Target, the cell division protein SepF from Frankiaceae: MSDDASPDEEALVFEVADYGDAHHAITAYRENGVVIVDYRAADEATQRRVADICTGASLARGFSPFRLATGVYFLTTGRFPTRTERQKFRD

Starting binder, a nanobody of 119 residues: QVKLEESGGGLVQAGRSLRLSCAASEHTDSLANMGWFRQAPGKERESVAVINGLFGRTSYADSVKGRFTISRDNAKKTLYLQMNSLKPEDTAVYYCAAISSIFDTEMSWGQGTQVTVSS

The predicted pose of the binder on its target:
């Protein structure tokens, strides 16, 4: 098939509704590679905190996160998100 | 959003080299991701090379590793792609992509520059 998917190019999605759940996404990012963090279900204060920890984790690895939508971050190990990944969260 | 302008494309023979440049309209955050993509006729746009500013970390598509080198000159606000040992399968429109800061994570794209590699 002609798609460009590989194990490293299909990001796992973590839904984070409260701050205590964020560490699962960060651990996966550290251990397994690219992840998507969907924190749209969290309240506003929690959303700000999750966005900050995700940005910090990405910067610590030498990268910037990509915003796929309001409340959805792509944490990279060096690649841009694919077209499919970017479109998955478009309204 | 930053405006991006690619240059340096053209027609070259296989085995030769070409250097692409991408001028940014304004200084990007040194931590911002920048990269090159390409799109061959009838194919989806694919990532070629990415550079991150914090430590200059780079990442390449397997098809170009060892032949292509991404770099940037922050003082000149310019991203480069050195393409060595070109092959006909490298023929594509090459696009520069960037975010302007870590707080504006939407990607900006250039208009593209054509690279054609003849055998």
């Amino acid at each position: 098939m002609s798609d460009d998917a590989s194990p490293d190019e299909e990001a796992l999605v973590f839904e984070v509704a409260d701050y205590g759940d964020a560490h699962h996404a960060i651990t996966a990012y550290r251990e397994n590679g690219v992840v998507i963090v969907d924190y749209r279900a969290a309240d506003e204060a929690t959303q700000r905190r999750v966005a900050d920890i995700c940005t910090g984790a990405s910067l610590a690895r030498g990268f910037s996160p990509f915003r796929l939508a309001t409340g959805v971050y792509f944490l990279t190990t060096g690649r841009f998100p694919t077209r499919t990944e970017r479109q998955k969260f478009r309204d | 959003q930053v405006k991006l302008e690619e240059s340096g494309g053209g027609l070259v023979q296989a085995g030769r080299s070409l250097r692409l440049s991408c001028a940014a309209s304004e200084h990007t955050d040194s931590l911002a991701n920048m990269g090159w993509f390409r799109q061959a006729p009838g194919k989806e746009r694919e990532s070629v090379a990415v550079i991150n500013g914090l430590f200059g970390r780079t990442s390449y598509a397997d098809s170009v590793k060892g032949r292509f080198t991404i770099s940037r000159d922050n003082a000149k606000k310019t991203l480069y792609l050195q393409m060595n040992s070109l092959k006909p399968e490298d023929t594509a429109v090459y696009y520069c992509a960037a975010i302007s800061s870590i707080f504006d994570t939407e990607m900006s794209w250039g208009q593209g520059t054509q690279v054609t590699v003849s055998s």

The site on SepF combines a strand, including F66 to A69, with the loop from G62 to P65 and the loop from G78 to F80. Helix residues such as L59 and R86 lie alongside. Each chain is numbered sequentially, with no antibody numbering scheme, and residues belong to the nanobody unless labelled as the target's. All structures and effects on binding described here are computed predictions, not laboratory measurements.

## Mutant 1

The first mutant is L31→D/N52→D/R57→S/S59→F, with one substitution in CDR1 and three in CDR2. The starting design has no reliable placement on SepF, so the original residues have no known partners. The mutant is predicted to bind worse. Its placement is also uncertain, and neither the added negative charge nor the bulkier F59 can be singled out as the cause.

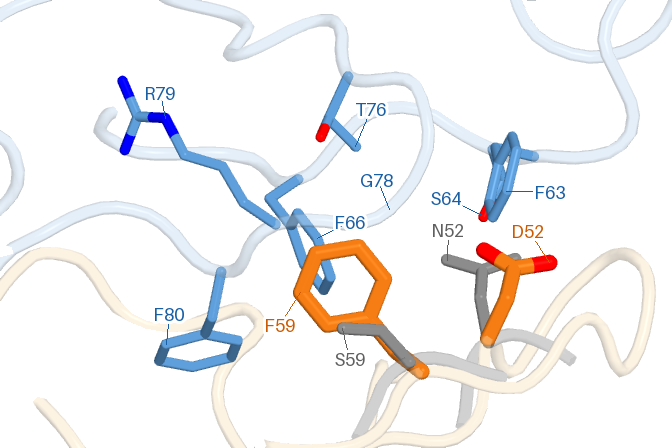
N52→D/S59→F near target F63, S64, F66 and G78 to F80, with the old binder laid onto the new pose; old side chains are gray, new ones orange and target residues blue. Here and below, any dashes link polar atoms that lie close in one sampled model; the text counts only contacts that most of the models share.

## Mutant 2

S100→K replaces a small CDR3 hydroxyl, whose contacts are unknown, with a long, positively charged side chain. Predicted binding is essentially unchanged. The lysine does nothing to settle the nanobody on the target, and the starting design is kept.

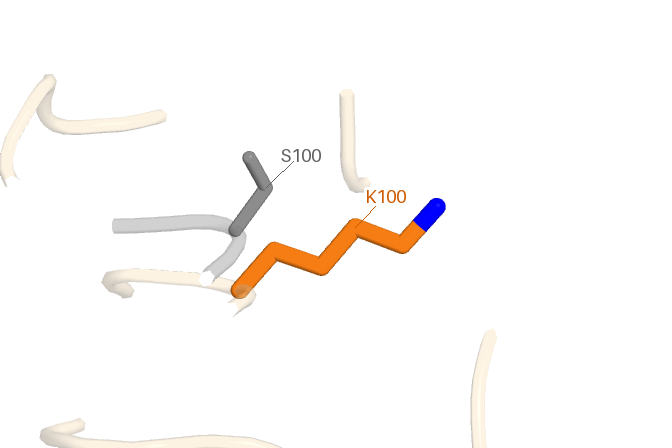
S100→K, with no target residue close enough to be drawn.

## Mutant 3

L31→I moves the branch of a CDR1 side chain closer to the backbone. The leucine has no established partner. This mutant is less likely to bind, by the model, and there are no trustworthy contacts to explain why.

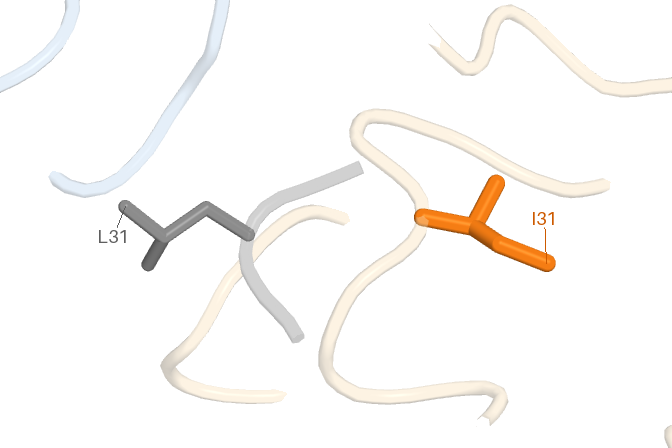
L31→I, with the old binder laid onto the new pose and no target residue near enough to show.

## Mutant 4

R57→E/A97→G/I99→A/I102→L reverses a charge in CDR2, shortens two CDR3 side chains and reshapes a third. None has a defined contact beforehand. The combination is computed to be unfavorable. The binding mode remains unresolved, so the charge reversal cannot be separated from the loss of nonpolar surface.

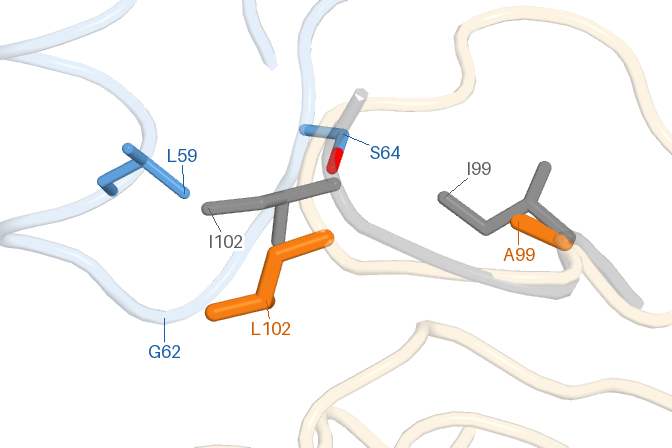
I99→A/I102→L near target L59, G62 and S64, with the old binder laid onto the new pose.

## Mutant 5

G35→R/L54→T/A97→Y/I99→V alters all three CDRs, again at positions without known partners. Together the substitutions are predicted to diminish binding. No dependable pose emerges. Crowding is possible when arginine and tyrosine replace glycine and alanine, but that is only a conjecture.

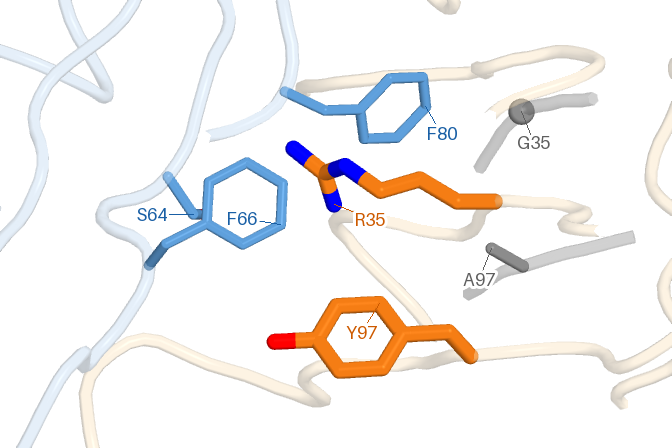
G35→R/A97→Y with target S64, F66 and F80.

## Mutant 6

L54→I/F55→V/I99→R/S100→K puts β-branched residues in CDR2 and adjacent positive charges in CDR3. What the old residues touch is undetermined. The resulting nanobody is predicted to bind worse and still cannot be placed. S100→K alone made little difference, which points to the other substitutions or their combination.

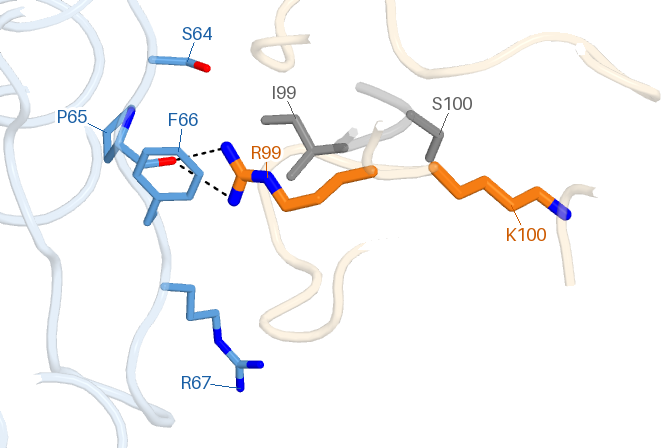
I99→R/S100→K beside target S64 to R67.

## Mutant 7

N52→Q/A97→I lengthens an amide in CDR2 and enlarges a small CDR3 residue, neither with an assigned contact. By the model, the pair makes binding less likely. The pose stays uncertain and offers no explanation.

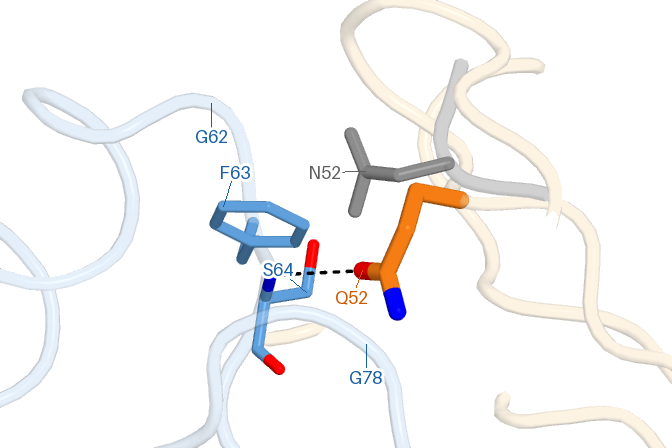
N52→Q with target G62, F63, S64 and G78.

## Mutant 8

N33→Y/G35→Q introduces larger side chains at two CDR1 positions whose partners are unknown. The change is computed to be unfavorable. Extra aromatic surface and hydrogen-bonding groups do not produce a credible interface, and the starting sequence remains the best design so far.

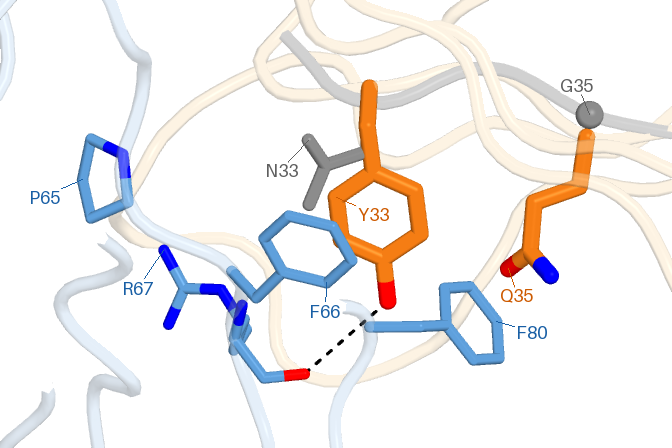
N33→Y/G35→Q near target P65, F66, R67 and F80, with the old binder laid onto the new pose.

## Mutant 9

T105→I exchanges a hydroxyl in CDR3 for an ethyl group while keeping the β-branch. The threonine has no known contact. This substitution is predicted to boost binding, and the mutant becomes the best design so far.

The nanobody now takes a defined position, with I105 lying against target R67, L68 and A69. Leucine, alanine and the aliphatic stem of arginine offer a nonpolar surface, which probably suits isoleucine because it can be buried there without stripping water from a hydroxyl.

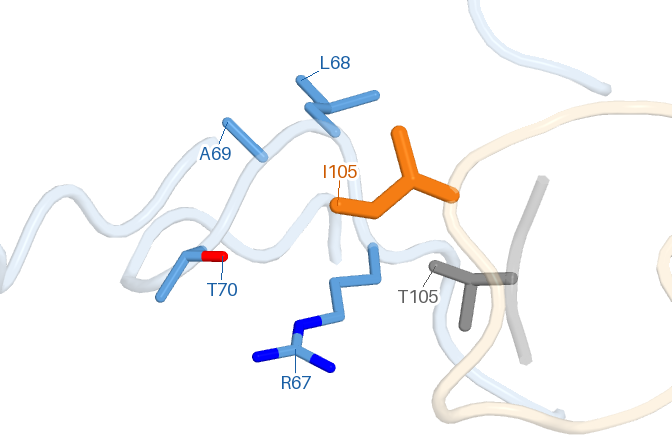
T105→I against target R67, L68, A69 and T70, with the old binder laid onto the new pose.

## Mutant 10

M34→L/I99→N/F103→Y/M107→L is made on the I105 background. In CDR1, M34 grazes target F80. In CDR3, I99 rests on target F66, F103 forms a backbone hydrogen bond with target R67, and M107 contacts target F80 and R86. The mutant is predicted to bind better, and all four substitutions are carried forward.

L34, N99 and Y103 retain their predecessors' contacts, while L107 reaches target F66 as well as F80 and R86. Elsewhere, V50 gains contact with target G78, and I102 forms a backbone hydrogen bond with target Y73. Leucine may fit well against the two phenylalanines, but the gain can be credited only to the group.

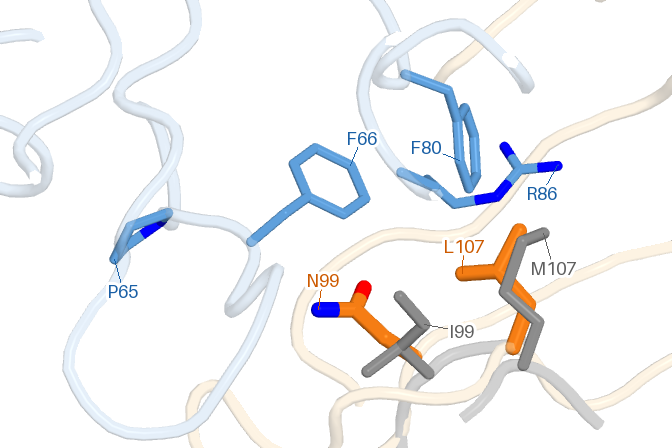
I99→N/M107→L with target P65, F66, F80 and R86.

## Mutant 11

V50→T swaps a methyl for a hydroxyl in CDR2, where the valine touches target G78 and F80. The threonine version is more likely to bind, by the model, and becomes the best design so far.

T50 keeps the contact with target F80 and adds a hydrogen bond to the backbone of target G78, although S59 loses its contact with that glycine. Threonine has nearly the shape of valine, so it probably fills the same space while satisfying an exposed backbone group. A hydroxyl can pay for its burial when it has a partner.

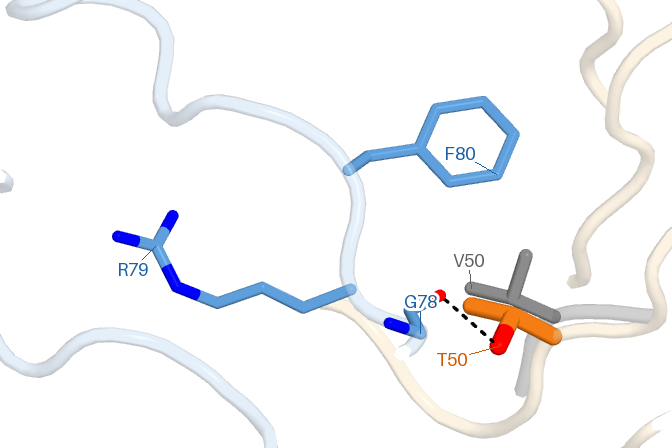
V50→T beside target G78, R79 and F80.

## Mutant 12

L107→G removes the CDR3 side chain that contacts target F66, F80 and R86. The effect is computed to be strongly unfavorable. The model can no longer place the nanobody with confidence, which suggests that the leucine is a hydrophobic anchor. Glycine may also make the loop more flexible. L107 stays.

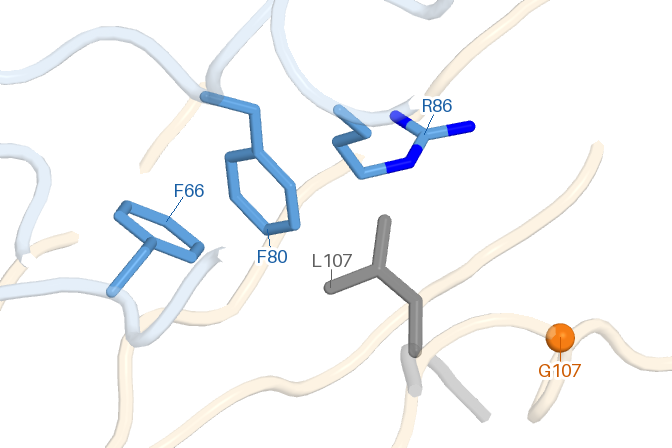
L107→G with target F66, F80 and R86, the mutant laid onto the earlier design's pose.

## Mutant 13

G35→T adds a branched side chain at the end of CDR1, where glycine makes only glancing contact with target F80. The mutant is predicted to bind far worse, and the defined pose disappears. The glycine may matter for the room it leaves, either for target F80 or for neighboring nanobody residues. The earlier mutants containing R35 or Q35 agree with this reading, although they carried other changes.

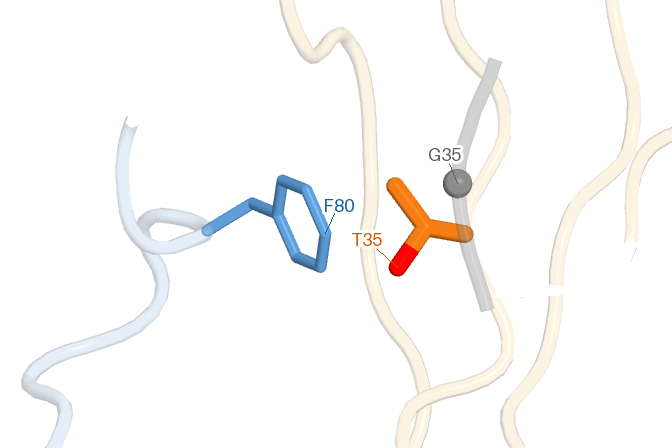
G35→T next to target F80.

## Mutant 14

Y103→F restores the original CDR3 residue at a position that makes a backbone hydrogen bond with target R67. The model finds binding about equally likely. F103 keeps that bond, which needs no ring hydroxyl, and S59 regains contact with target G78. The hydroxyl therefore seems to have contributed little in mutant 10. The best design so far retains Y103.

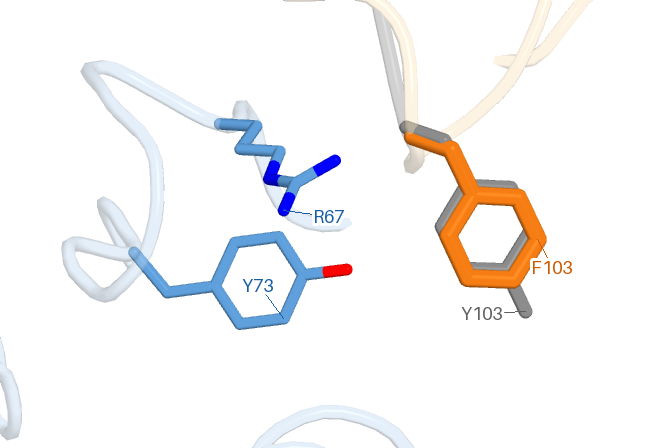
Y103→F with target R67 and Y73.

## Mutant 15

L31→I/S100→R changes one residue in CDR1 and one in CDR3, neither of which touches the target consistently. The pair is predicted to boost binding and is carried forward.

I31 and R100 also lack lasting contacts, so the interface does not explain the gain. An effect on loop conformation is possible, but neither substitution is tested alone on this background. L31→I was unfavorable in the starting design, a reminder that a result need not transfer to a different sequence context.

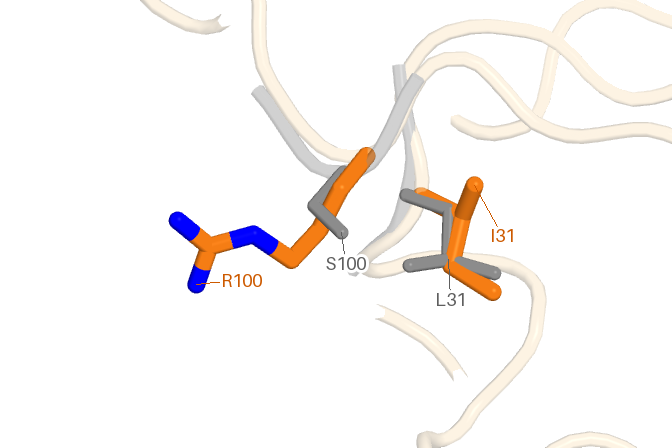
L31→I/S100→R, with no target residue close enough to be drawn.

## Mutant 16

A32→Q/L54→Y/S59→T/L107→V spans all three CDRs. Beforehand, A32 brushes target S64, L54 brushes target L59, S59 rests against target G78, and L107 contacts target F66, F80 and R86. This mutant is much less likely to bind, by the model, and is set aside.

Q32 gains a hydrogen bond and closer contact with target S64, T59 still meets target G78, and A97 now touches target F80. However, Y54 has no stable partner, and V107 reaches only target F80. The shortened anchor is a plausible cause, given mutant 12, although the other substitutions may contribute. A new hydrogen bond does not guarantee a better design.

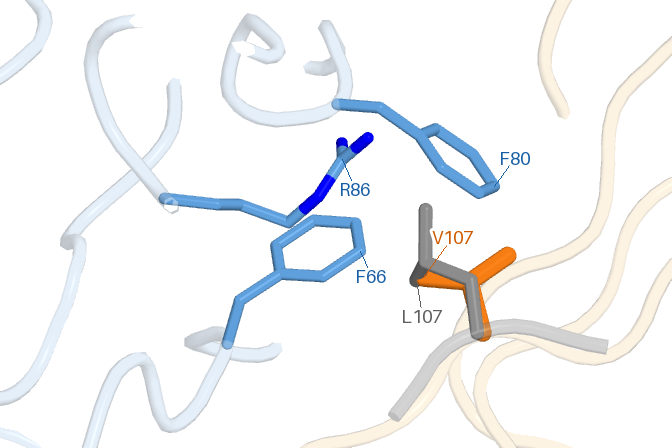
L107→V with target F66, F80 and R86.

## Mutant 17

A32→L enlarges the CDR1 residue that lightly touches target S64. The substitution is predicted to diminish binding sharply and is not kept.

L32 makes fuller contact with target S64, but CDR3 contacts change too. The backbone hydrogen bond of I102 switches from target Y73 to target R67, leaving only packing against Y73. A bulky residue at position 32 may disturb the fit of the neighboring loop, which could also apply to glutamine in mutant 16.

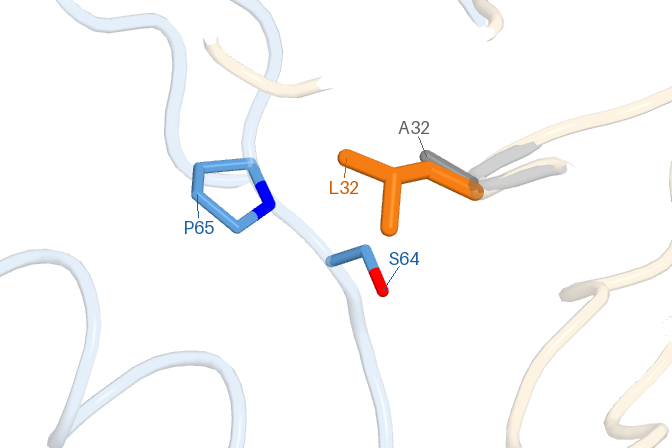
A32→L beside target S64 and P65.

## Mutant 18

N33→V/I102→P/I105→N/L107→F changes one CDR1 and three CDR3 residues. N33 hydrogen-bonds to the backbone of target S64 and contacts target F66 and F80. I102 lies against target S64 and P65 and has its backbone bond to target Y73. I105 covers target R67 to A69, and L107 meets target F66, F80 and R86. The mutant is predicted to bind much worse.

No reliable pose survives. Valine lacks the hydrogen-bonding amide of asparagine, proline constrains the backbone and has no NH, N105 brings polarity to a nonpolar patch, and F107 may be too bulky. Any of these could contribute.

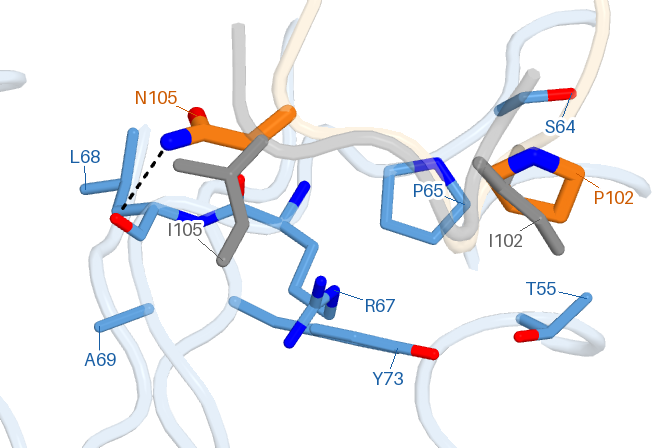
I102→P/I105→N with target T55, S64, P65, R67 to A69 and Y73.

## The final design and its interface

The best design overall is mutant 15, which carries L31→I/M34→L/V50→T/I99→N/S100→R/F103→Y/T105→I/M107→L. It is predicted to bind far better than the starting nanobody, with a confidently modelled interface.

Final sequence: QVKLEESGGGLVQAGRSLRLSCAASEHTDSIANLGWFRQAPGKERESVATINGLFGRTSYADSVKGRFTISRDNAKKTLYLQMNSLKPEDTAVYYCAANRSIYDIELSWGQGTQVTVSS

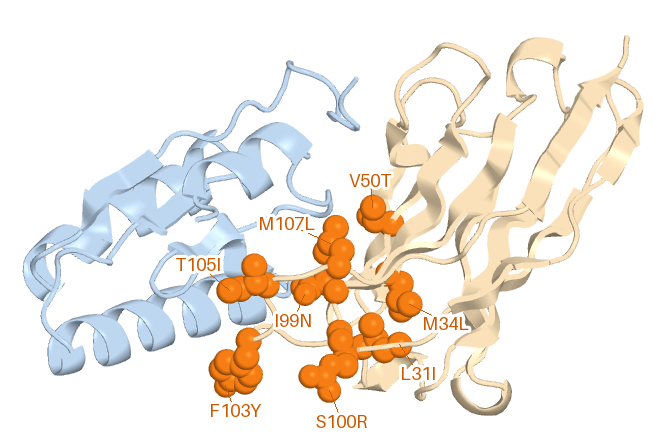
The whole final complex, with the target pale blue, the binder pale orange and side chains that differ from the start shown as orange spheres.

The predictions favor two nonpolar anchors in CDR3: isoleucine at 105 against target R67, L68 and A69, and leucine at 107 against target F66, F80 and R86. The same target phenylalanines are further covered by N33, with N99 on target F66 and framework F37 and CDR2 T50 on target F80.

Around this core, the model favors polar groups that meet the target's backbone. Threonine at 50 bonds to target G78, and is the case supported by a single substitution. N33 bonds to the backbone of target S64, and R57 to that of target R61. The modelled interface also includes a hydrogen bond from N52 to target S64, F55 against target L59 and G62, and a salt bridge from E106 to target R90, though none is tested alone. I102 and Y103 make backbone bonds with target Y73 and R67, and either tyrosine or phenylalanine serves at 103.

The predictions argue against shrinking L107, putting a polar residue at 105, or enlarging A32 and G35. They favor a binder that covers the nonpolar patches of SepF, gives its buried polar groups partners and stays small where the fit appears tight.